Target, chemotaxis protein: MGDGYKLDPPFTLSCPECSGTMHRTATGTMVQYRCHIGHILTGAAMLEAQANVLEMRLGSVLSLLNERAELCRQLSEGVMAQGQDPATLEAARKEALQRAETIRALLESDWAQPDPKLGLF

Starting minibinder: FAAMLAKLSFHGLWMLFLYVRQRARRVRRRIERGGGSDEDRREYERLEAQLAEIERAIDEIWDRQFR

Every structure and binding effect described here is computed rather than measured.

## Step 1: F66I

Should we worry that the binder edit F66I might wreck binding?

Result: No, predicted binding is about the same. On helix 3, F66 rests against target L97, A100 and E101, whereas isoleucine only grazes L97. The ring's packing therefore seems dispensable. The starting design remains the reference, the best design so far.

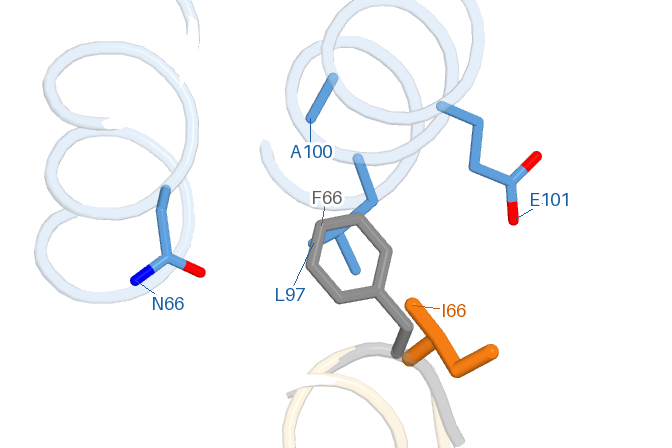
F66I near target L97, A100 and E101, with the old side chain gray, the new one orange and target residues blue. Each close-up shows one of several predicted models, with close polar atoms joined by dashes; some don't hold up in repeat predictions, and the text doesn't count them.

## Step 2: F10T

Does F10T leave binding unchanged?

Result: No, predicted binding goes down. F10, on helix 2, lies against target L62, S63 and N66. The threonine variant cannot be placed reliably, so its contacts offer no explanation. The reference stands.

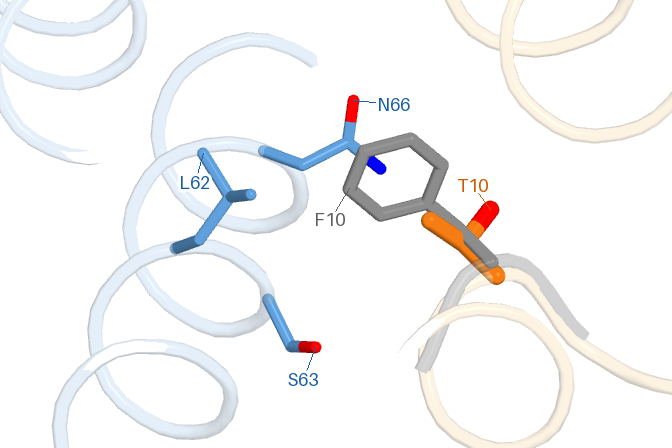
F10T overlaid on the reference pose, beside target L62, S63 and N66.

## Step 3: F66R

If F66R were the only difference from the reference, would binding remain the same?

Result: No, it is predicted to increase. Arginine keeps phenylalanine's packing against target L97, hydrogen-bonds to that residue's backbone and forms a salt bridge with target E101. A long, positive side chain plausibly suits this mixed greasy and acidic patch. Elsewhere, binder R29 switches its salt bridge from target E48 to D110. F66R joins the reference.

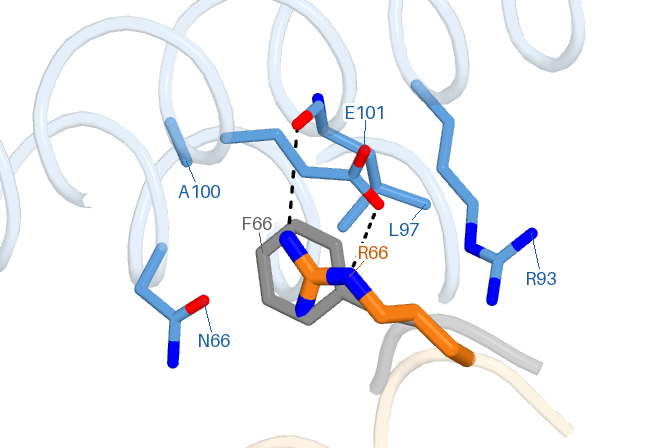
F66R with target R93, L97, A100 and E101.

## Step 4: H11S

What effect does H11S have on affinity for the target?

Result: Predicted affinity hardly changes. On helix 2, H11 sits against target S60 and S63, while the smaller serine just brushes S63. The histidine's packing appears to add little. The reference keeps H11.

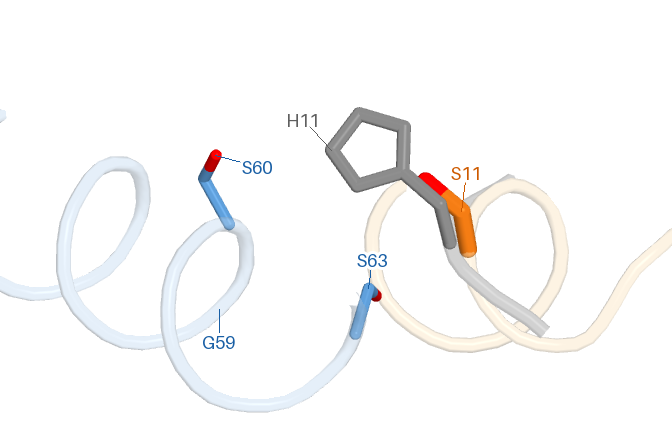
H11S with target G59, S60 and S63.

## Step 5: Y19K

Does the Y19K variant represent an improvement in binding?

Result: Yes, a large predicted improvement. Y19, on helix 2, has no lasting target contact, but lysine lies against target M56. Binder Q22 also gains hydrogen bonds to target E55 and the backbone of N52. Lysine's carbon chain probably suits the methionine, and its charge may complement the acidic surface nearby. Y19K is carried forward.

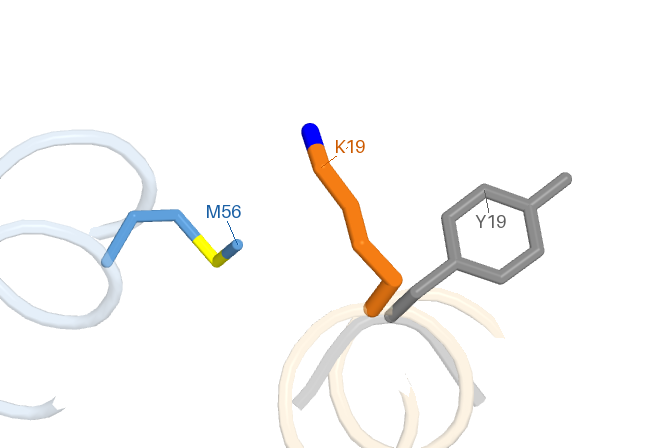
Y19K beside target M56.

## Step 6: L18R

After L18R, how well does this binder bind?

Result: It is expected to bind far less well. L18, on helix 2, nestles against target E55 and M56, and the arginine variant has no dependable pose. Despite the neighboring glutamate, this site probably cannot accommodate a long, charged side chain. The reference keeps L18.

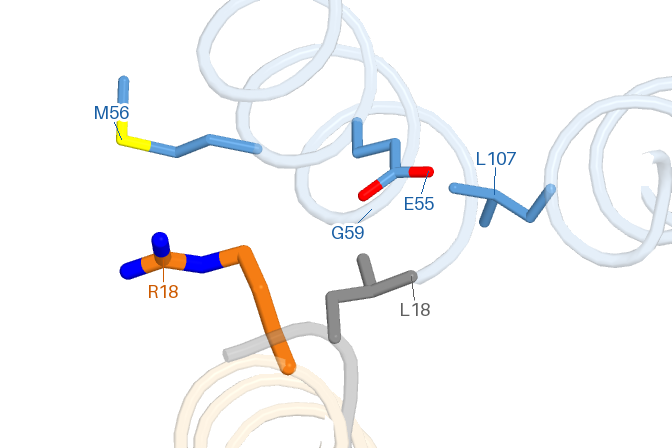
L18R with target E55, M56, G59 and L107.

## Step 7: R29A

Is there reason to fear that R29A harms binding?

Result: Yes, binding is predicted to worsen. R29, on helix 2, forms a salt bridge with target D110 and leans on Q113, while alanine holds neither. The lost arginine contacts apparently outweigh a new hydrogen bond from binder H11 to target S63 and new packing of binder L18 against target L107. The edit is dropped.

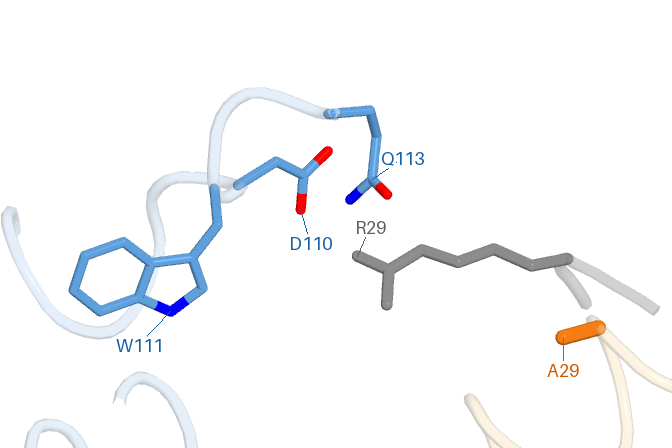
R29A with target D110, W111 and Q113.

## Step 8: R29A, R33N, E45A

Do R29A, R33N and E45A together leave binding unchanged?

Result: No, computed binding goes down. Binder position 29 again loses target D110 and Q113, and position 33 loses a faint touch on target F121. Position 45, on helix 3, has no steady contact either way. R29A is unfavorable alone and could account for the decline. None of these edits is kept.

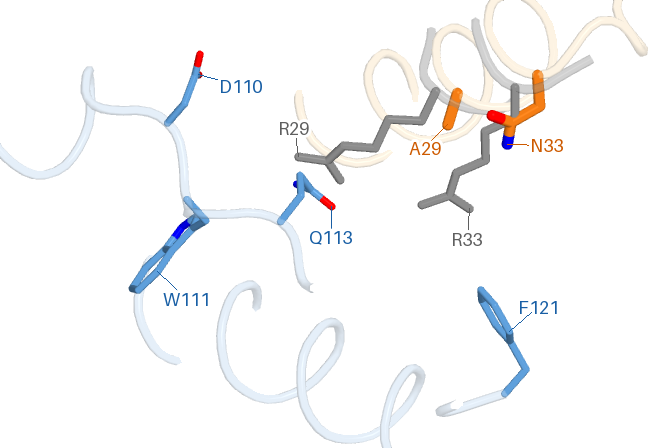
R29A and R33N with target D110, Q113 and F121.

## Step 9: I61T

With I61T as the only difference from the reference, would binding stay the same?

Result: No, it is predicted to decrease. I61, on helix 3, merely skims target N66, and threonine makes no stable contact. So small a loss explains little, though isoleucine may also support the binder's own fold. The reference keeps I61.

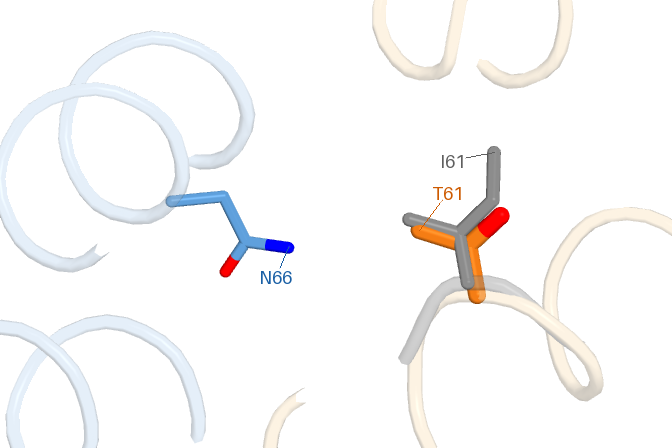
I61T beside target N66.

## Step 10: Q22P, R33E, E53A

How do Q22P, R33E and E53A affect affinity?

Result: Modelled affinity decreases. Proline at 22 still touches target N52 but gives up glutamine's hydrogen bonds to target N52 and E55, and binder K19 loses target M56. R33E removes the light contact with target F121, while position 53 on helix 3 has no steady partner before or after. Proline may distort helix 2, but no edit is isolated here. The reference stands.

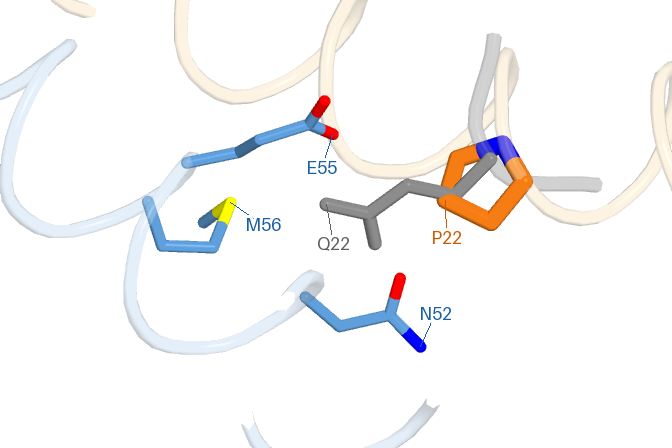
Q22P with target N52, E55 and M56.

## Step 11: W14N, M15I, L18N

Is the variant with W14N, M15I and L18N an improvement?

Result: No, it is a large predicted regression. In the reference, binder W14 covers target L62 and R104, M15 covers target M56 and G59, and L18 covers target E55 and M56. The variant's placement is uncertain. Small polar asparagines probably spoil this hydrophobic face of helix 2, although each edit's share is unknown. All are discarded.

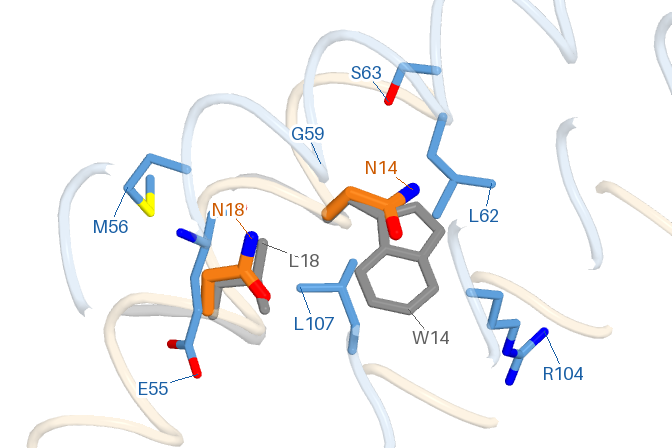
W14N and L18N overlaid on the reference pose, with target E55, M56, L62, R104 and L107.

## Step 12: R29H

How well does the binder bind after R29H?

Result: Less well, by prediction. Histidine retains neither the salt bridge to target D110 nor the packing against Q113. It is shorter than arginine and mostly uncharged, so this result and R29A both suggest a need for reach and positive charge. R29 stays.

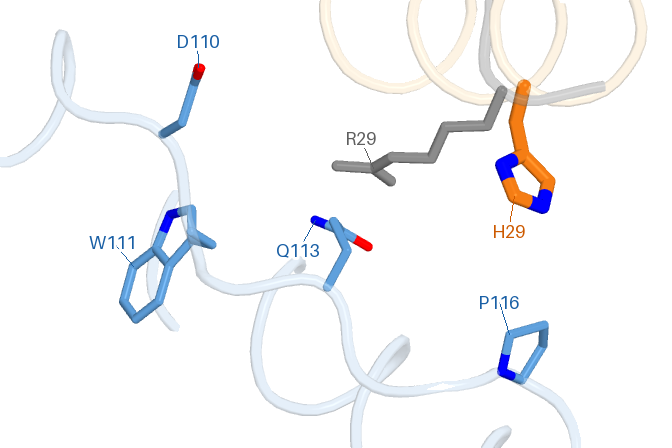
R29H with target D110, W111, Q113 and P116.

## Step 13: K19Y, Q22G, R33N

Should we worry about combining K19Y, Q22G and R33N?

Result: Yes, binding is predicted to worsen sharply. Binder position 19 loses target M56, position 22 loses target N52 and E55, and position 33 no longer brushes target F121. Undoing the favorable edit of step 5 probably contributes, and flexible glycine may also weaken helix 2. The reference is unchanged.

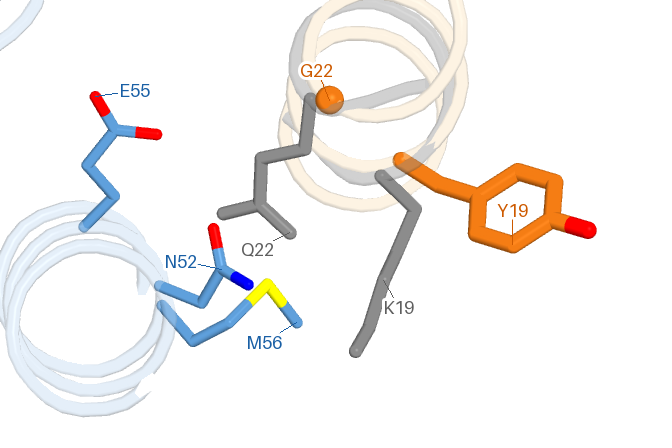
Q22G and K19Y with target N52, E55 and M56.

## Step 14: F10N, E48L, D59N

Do the binder edits F10N, E48L and D59N leave binding unchanged?

Result: No, predicted binding goes up. N10 only grazes target S63 and N66, where phenylalanine packs. On helix 3, position 48 has no steady target contact either way, and N59 replaces aspartate's salt bridge to target R104 with a hydrogen bond. Binder H11 gains a hydrogen bond to target S63, L18 shifts from target E55 to L107, and Q65 settles against target L97. These contacts do not clearly explain the gain, and no single edit can be credited. All three enter the reference.

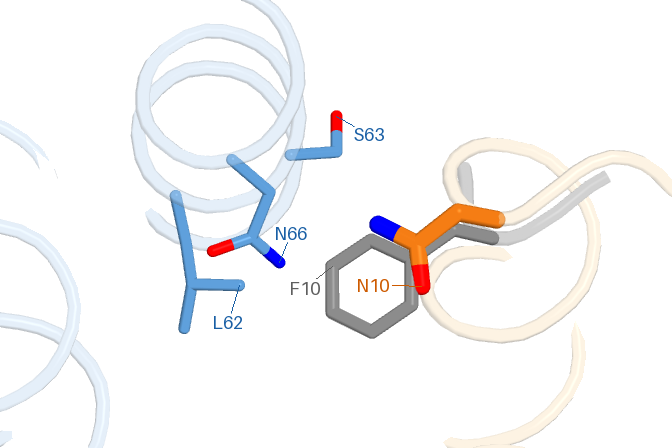
F10N with target L62, S63 and N66.

## Step 15: N10E

If N10E were the sole change to the reference, would binding remain the same?

Result: No, it is predicted to fall steeply. Glutamate turns asparagine's light touch on target N66 into packing and a hydrogen bond. However, binder H11 loses its hydrogen bond to target S63, binder L18 leaves target L107, and binder E55 comes close to the like-charged target E108. These shifts, and extra negative charge facing an acidic target, may outweigh the local gain. N10 stays.

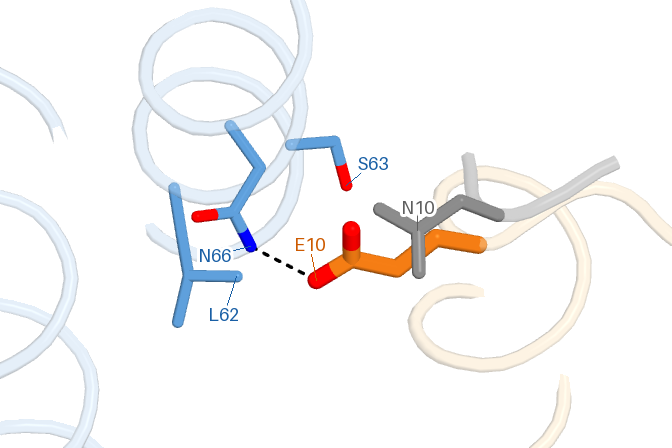
N10E with target L62, S63 and N66.

## Step 16: M15F, L18R, R25L

What do M15F, L18R and R25L do to affinity?

Result: Computed affinity drops greatly. In the reference, binder M15 and L18 cover target M56, G59 and L107, while R25 forms salt bridges with target E55 and D110. No trustworthy pose emerges for the variant. L18R is very damaging alone in step 6 and may suffice here, so the other edits cannot be judged separately. None is kept.

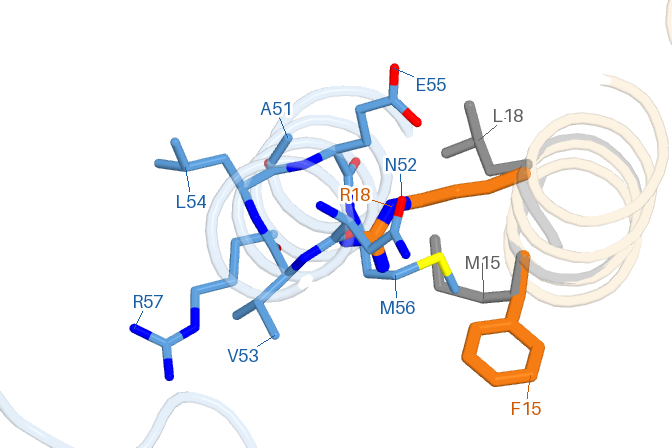
L18R and M15F overlaid on the reference pose, near target N52, E55 and M56.

## Step 17: I58Y

Does I58Y improve binding to the target?

Result: No, it gives a large predicted regression. I58, on helix 3, scarcely reaches target R104, whereas tyrosine presses against it and hydrogen-bonds to target N66. Binder W14 gains packing too, but binder H11, L18 and R66 lose contacts with target S60, L107 and the L97 backbone, respectively. The bulky ring may shift how the helices sit on the target. The reference keeps I58.

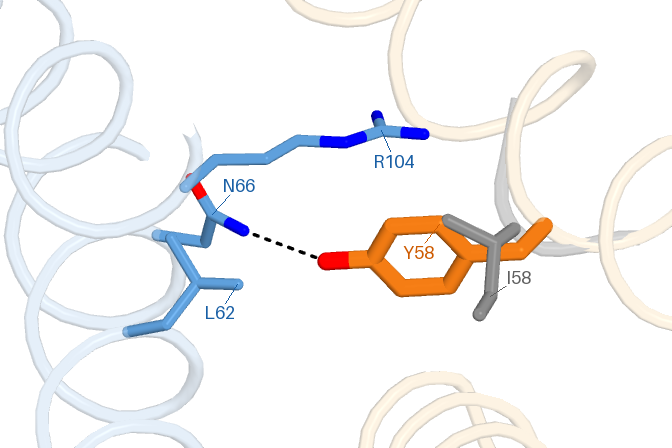
I58Y with target L62, N66 and R104.

## Step 18: R21L, N59A, Q65D

After R21L, N59A and Q65D, how well does this binder bind?

Result: Far less well, according to the prediction. In the reference, binder R21 pairs with target E55 and hydrogen-bonds to the L107 backbone. On helix 3, N59 bonds to target R104, and Q65 engages target N66, R93 and L97. Leucine and alanine side chains cannot make such polar bonds, which may explain the loss, but the variant's pose is unreliable and the edits are not separated. The reference stands.

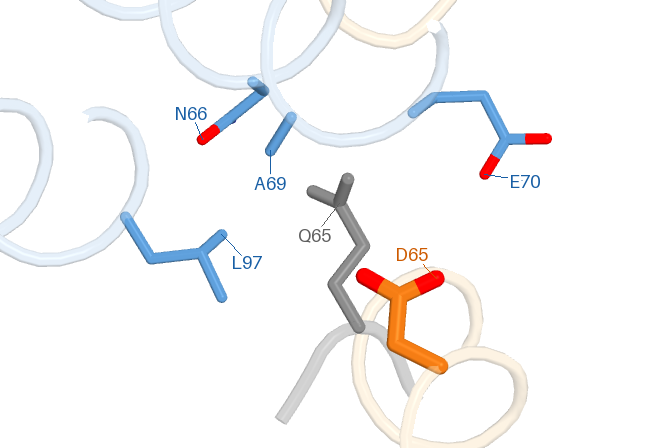
Q65D overlaid on the reference pose, with target N66, A69, E70 and L97.

## What the predictions favor

The best design comes from step 14. It carries F10N, Y19K, E48L, D59N and F66R, has a confidently modelled interface, and is predicted to bind far better than the start.

Final sequence: FAAMLAKLSNHGLWMLFLKVRQRARRVRRRIERGGGSDEDRREYERLLAQLAEIERAINEIWDRQRR

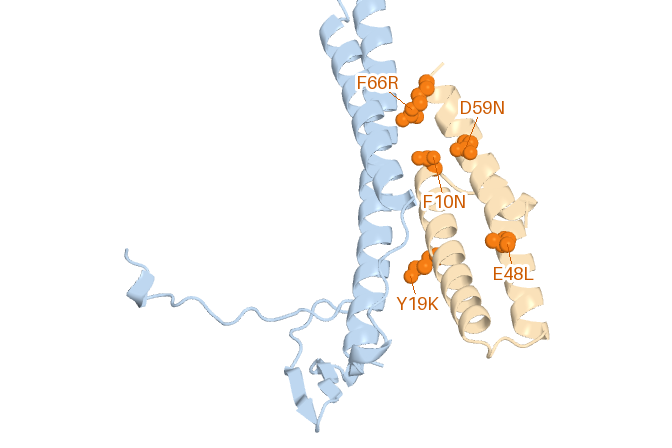
The whole final complex, with the target pale blue, the binder pale orange and side chains that differ from the start as orange spheres.

The predictions favor a hydrophobic center, with binder W14, M15 and L18 covering target M56, G59, L62 and L107. Binder W62, never edited here, adds a broad ring against target L62, A100, E101 and R104.

Around that center, they favor long positive or polar side chains. The clearest gains come from lysine at 19, against target M56, and arginine at 66, against target L97 and E101. Binder R21 and R25 pair with target E55, and R25 also reaches target D110. Binder R26 and R29 pair with target E48 in the final model, though R29 meets D110 in some earlier ones. Binder Q22, N59 and Q65 supply hydrogen bonds, and binder E55 pairs with target R104. Position 11 tolerates serine.

On the binder, the predictions argue against arginine at 18, glutamate or threonine at 10, shorter uncharged residues at 29, tyrosine at 58 and threonine at 61. Proline or glycine at 22 also looks risky, although each appears only alongside other edits. As N10E and I58Y show, a new hydrogen bond can accompany much weaker predicted binding, so an edit is best judged across the whole interface.